Q: The target is a DUF3622 domain-containing protein from Gammaproteobacteria.

Target sequence: MASSTKYSVILEEDENIWTSNVVRRASRKELIVSKTETGFKTEEEAQAWGDEALKEFVEQQGTRNKRHNEKR

Starting minibinder: SAFRGRAVEATPEDAAALARFPGASQKSPEDPDFRRLKRRVGAGVSDEEFLHRLRSNMKRMLRLRIRYLRKGGRASEEVRREAREILRELQ

The predicted pose of the binder on its target:
């Protein structure tokens, strides 16, 4: 059964630069990065991007939504 | 004191390979970065098992990656220190 908590967003921060990663759980301990975007100025922007990418990716369309570039 | 010390030191190229892995490099075991890391700390296991180890350390590599990109794609001492810890876990 391939469902439920398969995808999640992981945020990373270094010196106030944020990266948002949509990851897929391949097994109990394994993660695969499905999509990543860096250069966000705030945690909120990174989280928002990740949340949208997560939704769109689960619906098989998440990767193409990056080109809307709402964050500049 | 074991020879594990040789595997715990991270070269600039080791750090770069680890930092790039979460991006494009995770796609294929034929990727040069995957092959480098496997020769470095995964010689005793199959490609599939080594990929499992990399994926099991993804969170640490993501943290390394942001620092690496922040430093302009340079393997600073800080980045290499983090890479060393990841290499130790991959063994």
């Amino acid at each position: 059964m391939a469902s439920s908590t398969k995808y999640s967003v992981i945020l990373e921060e270094d010196e106030n630069i944020w990266t948002s990663n949509v990851v897929r759980r391949a097994s109990r301990k394994e993660l695969i990065v499905s999509k990543t975007e860096t250069g966000f100025k705030t945690e909120e922007e990174a989280q928002a991007w990740g949340d949208e990418a997560l939704k769109e990716f689960v619906e098989q369309q998440g990767t193409r939504n990056k080109r809307h570039n709402e964050k500049r | 004191s074991a020879f594990r010390g040789r595997a715990v030191e991270a070269t600039p190229e080791d750090a770069a390979a680890l930092a790039r892995f979460p991006g494009a490099s995770q796609k294929s075991p034929e990727d040069p970065d995957f092959r480098r890391l496997k020769r470095r700390v995964g010689a005793g296991v199959s490609d599939e098992e080594f990929l499992h180890r990399l994926r099991s350390n993804m969170k640490r590599m993501l943290r390394l990656r942001i620092r690496y990109l922040r430093k302009g794609g340079r393997a600073s001492e800080e980045v290499r220190r983090e890479a060393r810890e990841i290499l130790r876990e991959l063994q």

A: All structures and binding effects here are computed predictions that only experiments could confirm.

Q: Would the binder variant Arg55→Leu + Ser56→Asn + Lys71→Gln bind better or worse than the starting template?

A: Far worse, by prediction. In the binder's third helix, Arg55 lies against target Glu30 and Ile32 and shares a backbone hydrogen bond with Leu31; the other two positions contribute little contact. Losing Arg55's fit may matter most, but the variant has no reliable placement to inspect.

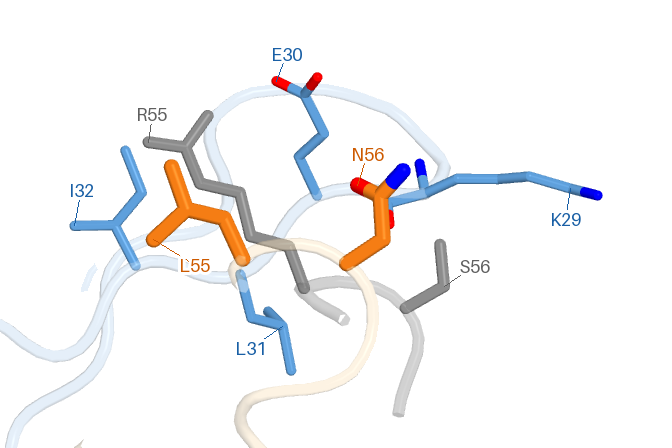
Arg55→Leu + Ser56→Asn, with old side chains gray, new ones orange, and target Lys29, Glu30, Leu31 and Ile32 blue. These views use one predicted model apiece and draw its polar contacts as dashes; the text goes by what most predictions agree on, which may be fewer bonds.

Q: Is Arg63→Phe + Ile66→Ala bad news for binding?

A: No, good news: predicted binding rises sharply, and this becomes the template. Ile66 touches target Glu12, Glu13, Asp14, Trp18 and Thr19, whereas alanine only grazes Glu12 and Thr19. Phe63 meets target Glu12 more fully than arginine, and binder Leu69 reaches target Thr38. Less bulk at 66 may let the helix settle, though neither replacement is isolated.

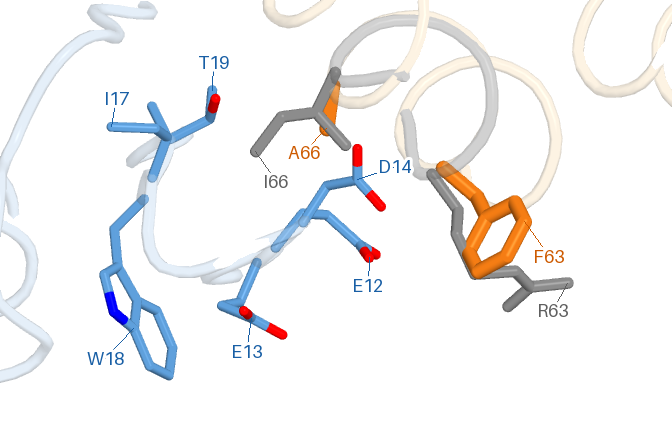
Ile66→Ala + Arg63→Phe near target Glu12, Asp14 and Thr19.

Q: Will Asp33→Phe + His52→Arg let the binder engage more strongly?

A: No, it is predicted to engage far less strongly. His52 hydrogen-bonds to target Glu30, while Asp33, in the second helix, makes no lasting contact. The variant yields no dependable complex, so the contacts cannot say which replacement hurts.

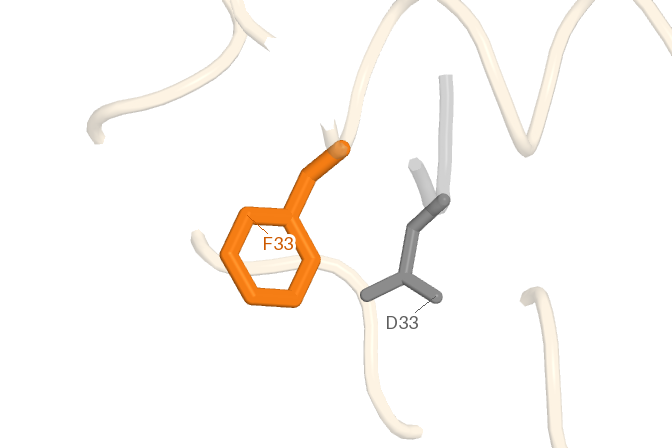
Asp33→Phe overlaid on the template's pose, with no target residue near enough to draw.

Q: Would Leu62→Lys + Ala66→Val + Arg67→Val bind better or worse?

A: Much worse in the prediction, with no clear binding position. Leu62 rests against target Asn21 and Val33, and Arg67 forms a salt bridge with target Asp14. Partly burying a charge, enlarging position 66 and removing the bridge could each contribute.

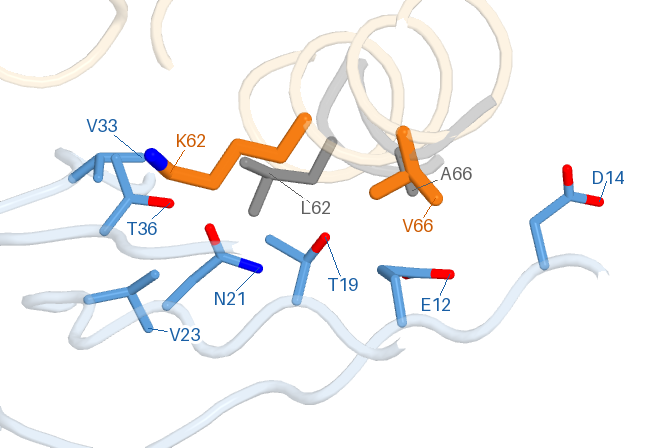
Leu62→Lys + Ala66→Val on the template's pose, near target Thr19, Asn21 and Val33.

Q: Is His52→Phe + Arg55→Leu + Leu69→Tyr bad news?

A: Yes, modelled binding suffers greatly, and placement becomes uncertain. His52 and Arg55 both meet target Glu30, and their hydrophobic replacements cannot hydrogen-bond to its carboxylate. Tyrosine also adds bulk where Leu69 meets target Thr38. The effects cannot be separated.

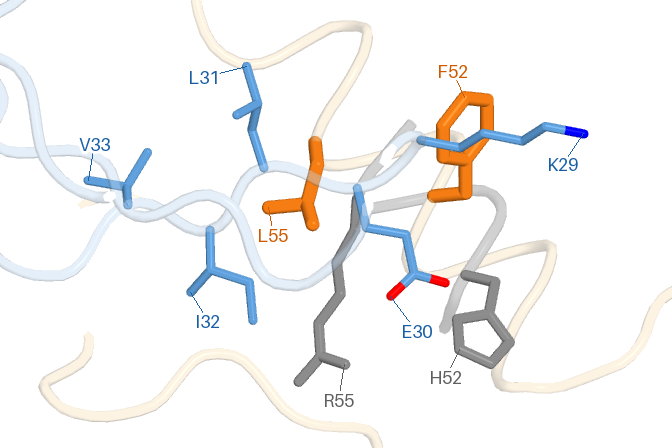
Arg55→Leu + His52→Phe beside target Glu30, Leu31 and Ile32.

Q: Will Pro22→Ala + His52→Arg + Met58→Glu strengthen engagement?

A: No, computed binding is far weaker, without a trustworthy pose. Met58 covers target Leu31 and Val33, a hydrophobic patch that probably suits glutamate poorly. The variant also alters loop residue Pro22, which skims that valine, and His52, the partner of target Glu30.

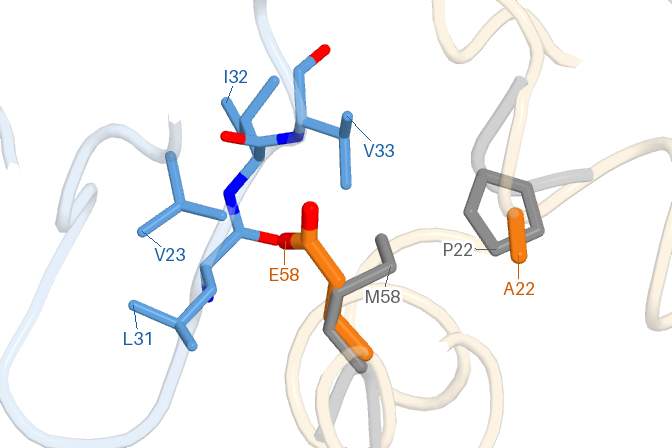
Met58→Glu + Pro22→Ala on the template's pose, near target Leu31 and Val33.

Q: Would Lys27→Leu + Arg55→Lys + Leu62→Glu bind better or worse than the template?

A: Far worse, as modelled, and no convincing complex forms. Glu62 would put a negative charge against target Val33, a plausible penalty. Also replaced are Lys27, which hydrogen-bonds to that valine's backbone, and Arg55, whose charge lysine keeps but whose flat tip it lacks.

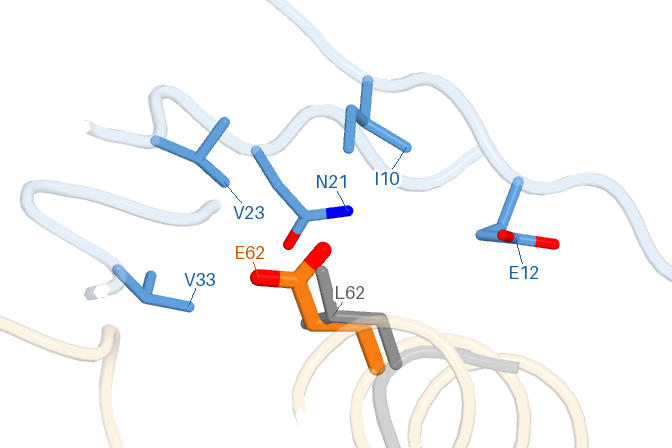
Leu62→Glu on the template's pose, near target Glu12, Asn21 and Val33.

Q: Does Lys27→Val + His52→Lys + Arg70→Lys spell trouble?

A: Yes, predicted binding drops steeply, leaving the pose unresolved. All three original residues make polar contacts with the target: Lys27 with Val33's backbone, His52 with Glu30, and Arg70 through salt bridges with Asp14 and Glu15. Lysine may span that acidic pair less well.

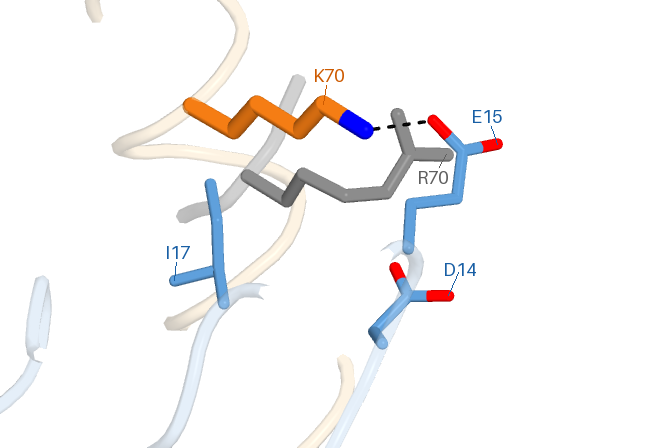
Arg70→Lys beside target Asp14, Glu15 and Ile17.

Q: Will Leu62→Ser + Arg70→Lys give a stronger hold?

A: No, a much weaker one is expected, with no settled placement. Small, polar serine probably cannot fill leucine's space against target Asn21 and Val33, and lysine offers the target's acidic loop fewer hydrogen-bond donors than arginine. Either could be responsible.

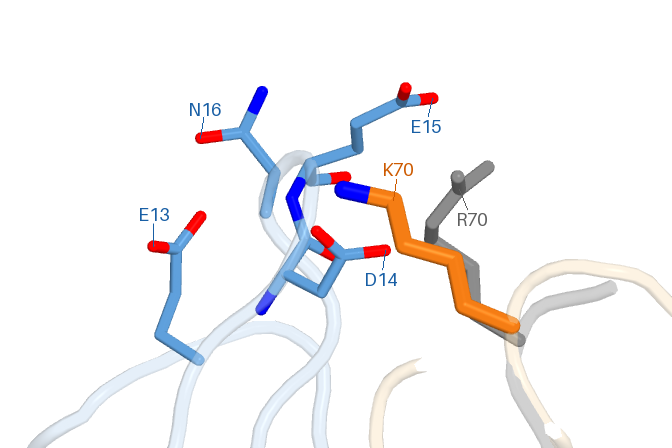
Arg70→Lys on the template's pose, near target Asp14 and Glu15.

Q: Would Pro22→Val + Arg70→Leu bind better or worse?

A: The prediction is far worse, with the binder's position in doubt. Leucine cannot form Arg70's salt bridges to target Asp14 and Glu15. That seems the likelier cause, since Pro22 only brushes target Val33, although proline may also shape its loop.

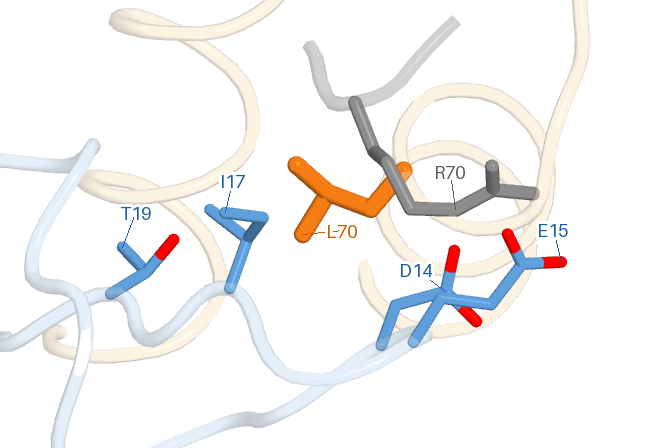
Arg70→Leu on the template's pose, near target Asp14, Glu15 and Ile17.

Q: Is Leu62→Phe + Leu69→Val bad news for binding?

A: Yes, computed binding suffers badly. Phe62 keeps target Asn21 and Val33 and adds Ile10, Glu12 and Val23, while binder Arg65 gains a salt bridge to that glutamate. However, binder positions 69, 63 and 67 lose their packing against target Thr38, Glu12 and Asp14, respectively. The larger ring may prop the helix away, or valine may simply be too short.

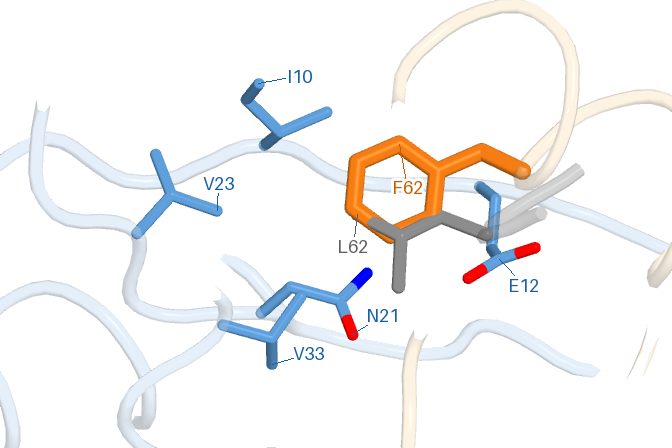
Leu62→Phe among target Ile10, Glu12, Asn21, Val23 and Val33.

Q: Will Lys27→Arg + His52→Arg + Phe63→Arg let the binder engage more strongly?

A: Yes, more strongly by prediction, and all three join Ala66 in the template. Arg52 lies against target Glu30 without histidine's hydrogen bond, the restored Arg63 lies against target Glu12, and Arg27 loses the bond to target Val33. The contacts do not explain the gain, though added positive charge may suit this acidic surface. Evidently His52→Arg is acceptable in this combination, and Phe63 is dispensable.

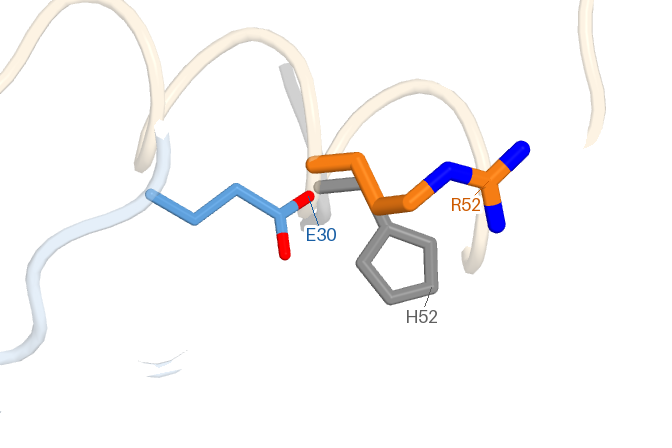
His52→Arg beside target Glu30.

Q: Would Arg55→Glu + Lys59→Met bind better or worse than this new template?

A: Far worse, computationally. Glu55 sits near target Glu30, suggesting repulsion, and Met59 keeps target Ile10 but loses Leu31. The binder shifts, pulling Arg52 off target Glu30 and Met58 off the hydrophobic patch. New contacts from binder Pro22, Arg27 and Leu62 apparently cannot compensate.

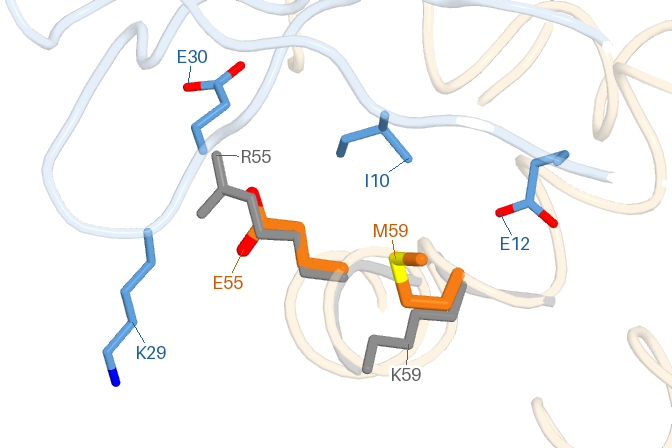
Arg55→Glu + Lys59→Met near target Ile10 and Glu30, with the old binder laid onto the new pose.

Q: Is Gln26→Tyr + Met58→Pro + Arg74→Thr bad news?

A: Yes, expected binding falls heavily, and no credible pose emerges. Loop residues Gln26 and Arg74 have no stable target contact in the template, so suspicion falls on Pro58, which could kink the helix and would cover less of target Leu31 and Val33.

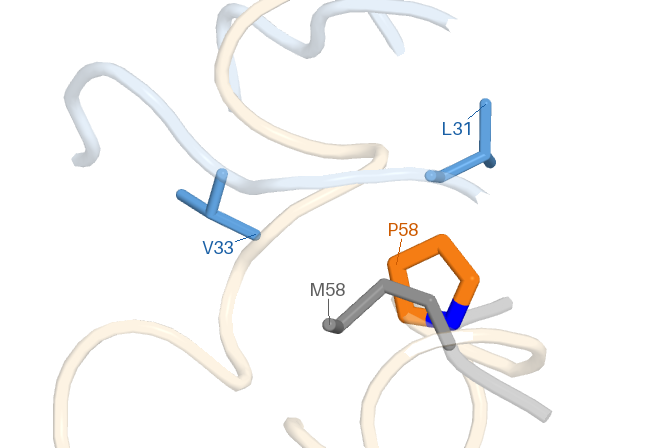
Met58→Pro on the template's pose, beside target Leu31 and Val33.

Q: Will Arg65→Lys + Ala66→Thr + Arg67→Lys tighten binding?

A: No, predicted binding is far weaker. Lys65 and Thr66 gain hydrogen bonds to target Thr36 and Thr19, respectively, and Lys67 keeps the bridge to target Asp14. But Thr66 also presses against target Glu12 and Asp14, and binder Glu78 approaches that aspartate. Crowding or repulsion may outweigh the new bonds.

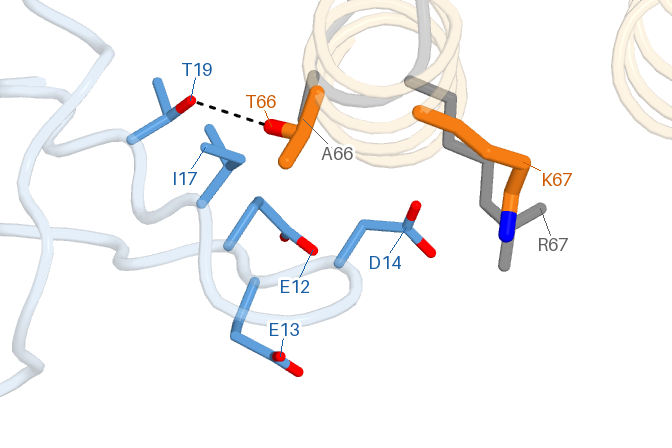
Ala66→Thr + Arg67→Lys near target Glu12, Asp14 and Thr19.

Q: Would Pro22→Val + Met58→Pro + Lys59→Arg bind better or worse?

A: Much worse, as computed. Pro58 keeps target Leu31 but loses Val33, which binder Val22 now touches. Arg59 trades target Leu31 for a salt bridge with Glu12. Binder Arg55 bridges to target Glu30 but leaves Ile32, and binder Arg52 loses its packing. Extra salt bridges seemingly cannot offset poorer hydrophobic coverage or a strained helix.

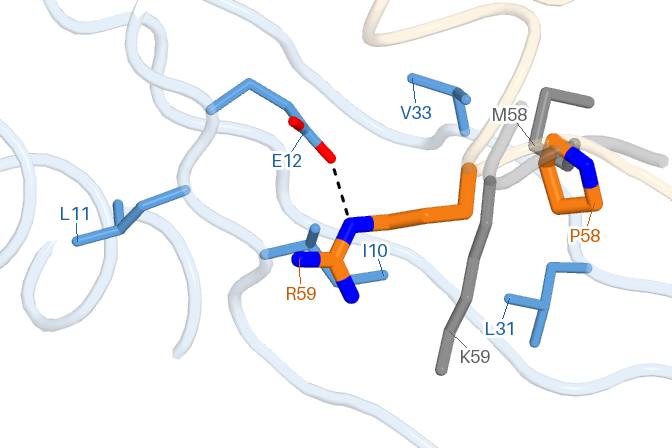
Lys59→Arg + Met58→Pro near target Ile10, Glu12, Leu31 and Val33.

Q: Is Gly23→Pro + Arg52→Gln + Arg55→Tyr bad news?

A: No, it's neutral news: predicted binding is about the same, so the template stays. Gln52 still meets target Glu30, and Tyr55 preserves arginine's contacts with target Glu30, Leu31 and Ile32, including the backbone bond. Pro23 makes only glancing contact, while binder Ser25 and Gln26 gain hydrogen bonds to target Val33's backbone. Fit may matter more than positive charge at 52 and 55, unless the loop is compensating.

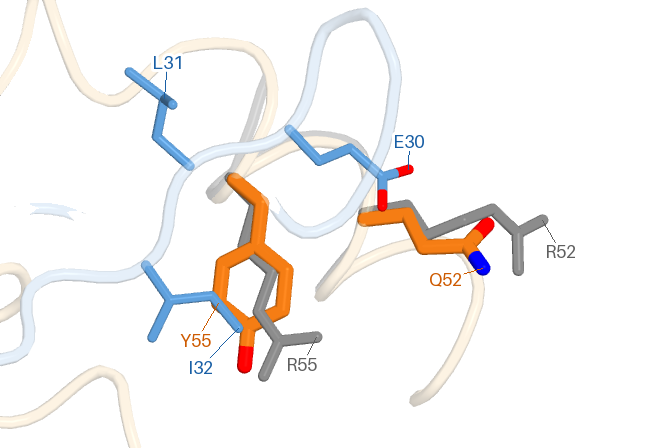
Arg55→Tyr + Arg52→Gln beside target Glu30, Leu31 and Ile32.

Q: Will Leu62→Pro + Ala66→Leu make engagement stronger?

A: No, far weaker in the model, with no reliable docking. Proline probably distorts the helix where Leu62 meets target Asn21 and Val33, while Leu66 may crowd target Glu12, Asp14 and Thr19, which alanine merely skims.

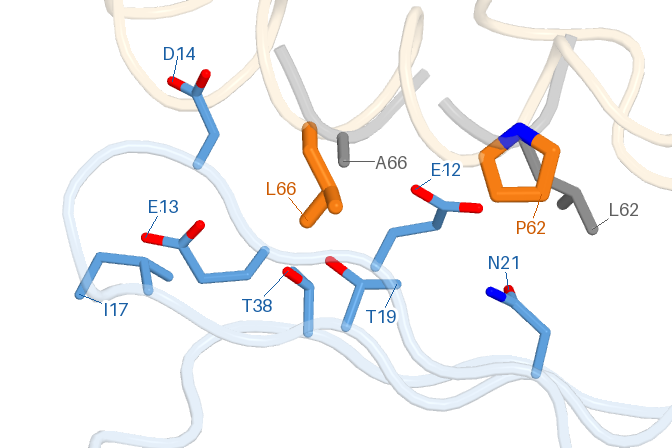
Ala66→Leu + Leu62→Pro on the template's pose, near target Glu12, Asp14, Thr19 and Asn21.

Q: Would Gln26→Trp + Arg63→Tyr bind better or worse?

A: Far worse, by prediction. Trp26 scarcely reaches target Val33, Tyr63 stays against target Glu12 without a positive charge, and binder Leu69 loses target Thr38. These modest changes do not clearly explain so large a drop, especially as an earlier template accommodates aromatic Phe63.

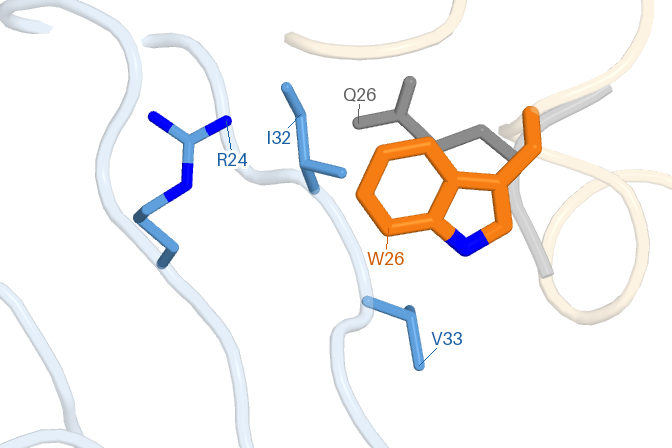
Gln26→Trp near target Arg24, Ile32 and Val33.

Q: Which design ranks best overall?

A: The one carrying Lys27→Arg + His52→Arg + Ile66→Ala, which is predicted to bind far better than the start.

Its sequence: SAFRGRAVEATPEDAAALARFPGASQRSPEDPDFRRLKRRVGAGVSDEEFLRRLRSNMKRMLRLRARYLRKGGRASEEVRREAREILRELQ

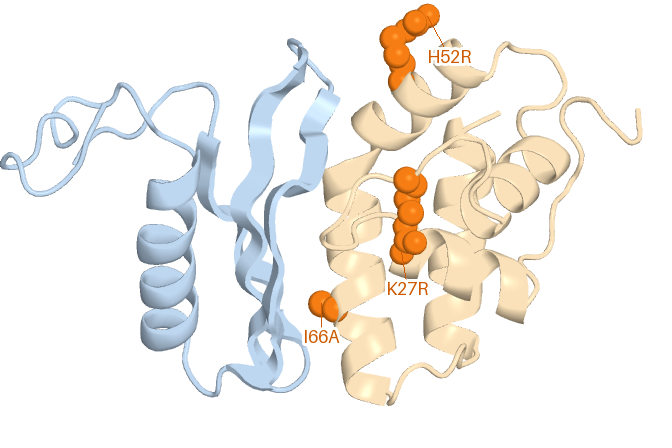
The final complex, with the target pale blue, the binder pale orange, and side chains that differ from the start as orange spheres.

Q: What does this target want from a binder?

A: The predictions favor a helix lying against the target's strands. Binder Met58, Leu62 and the long side chain of Lys59 cover target Ile10, Leu31 and Val33, with small Ala66 farther along and Leu69 reaching target Thr38. They also favor arginines at 63, 67 and 70, facing target Glu12, Asp14 and Glu15. Near target Glu30, binder positions 52 and 55 suit sizeable side chains with polar tips, either arginines or, in one combination, glutamine and tyrosine.

The predictions disfavor proline or charge at 58 and 62, an acid at 55, extra bulk at 66 and loss of Arg70. Because every variant combines replacements, these preferences remain inferences, but added contacts alone repeatedly fail to improve predicted binding.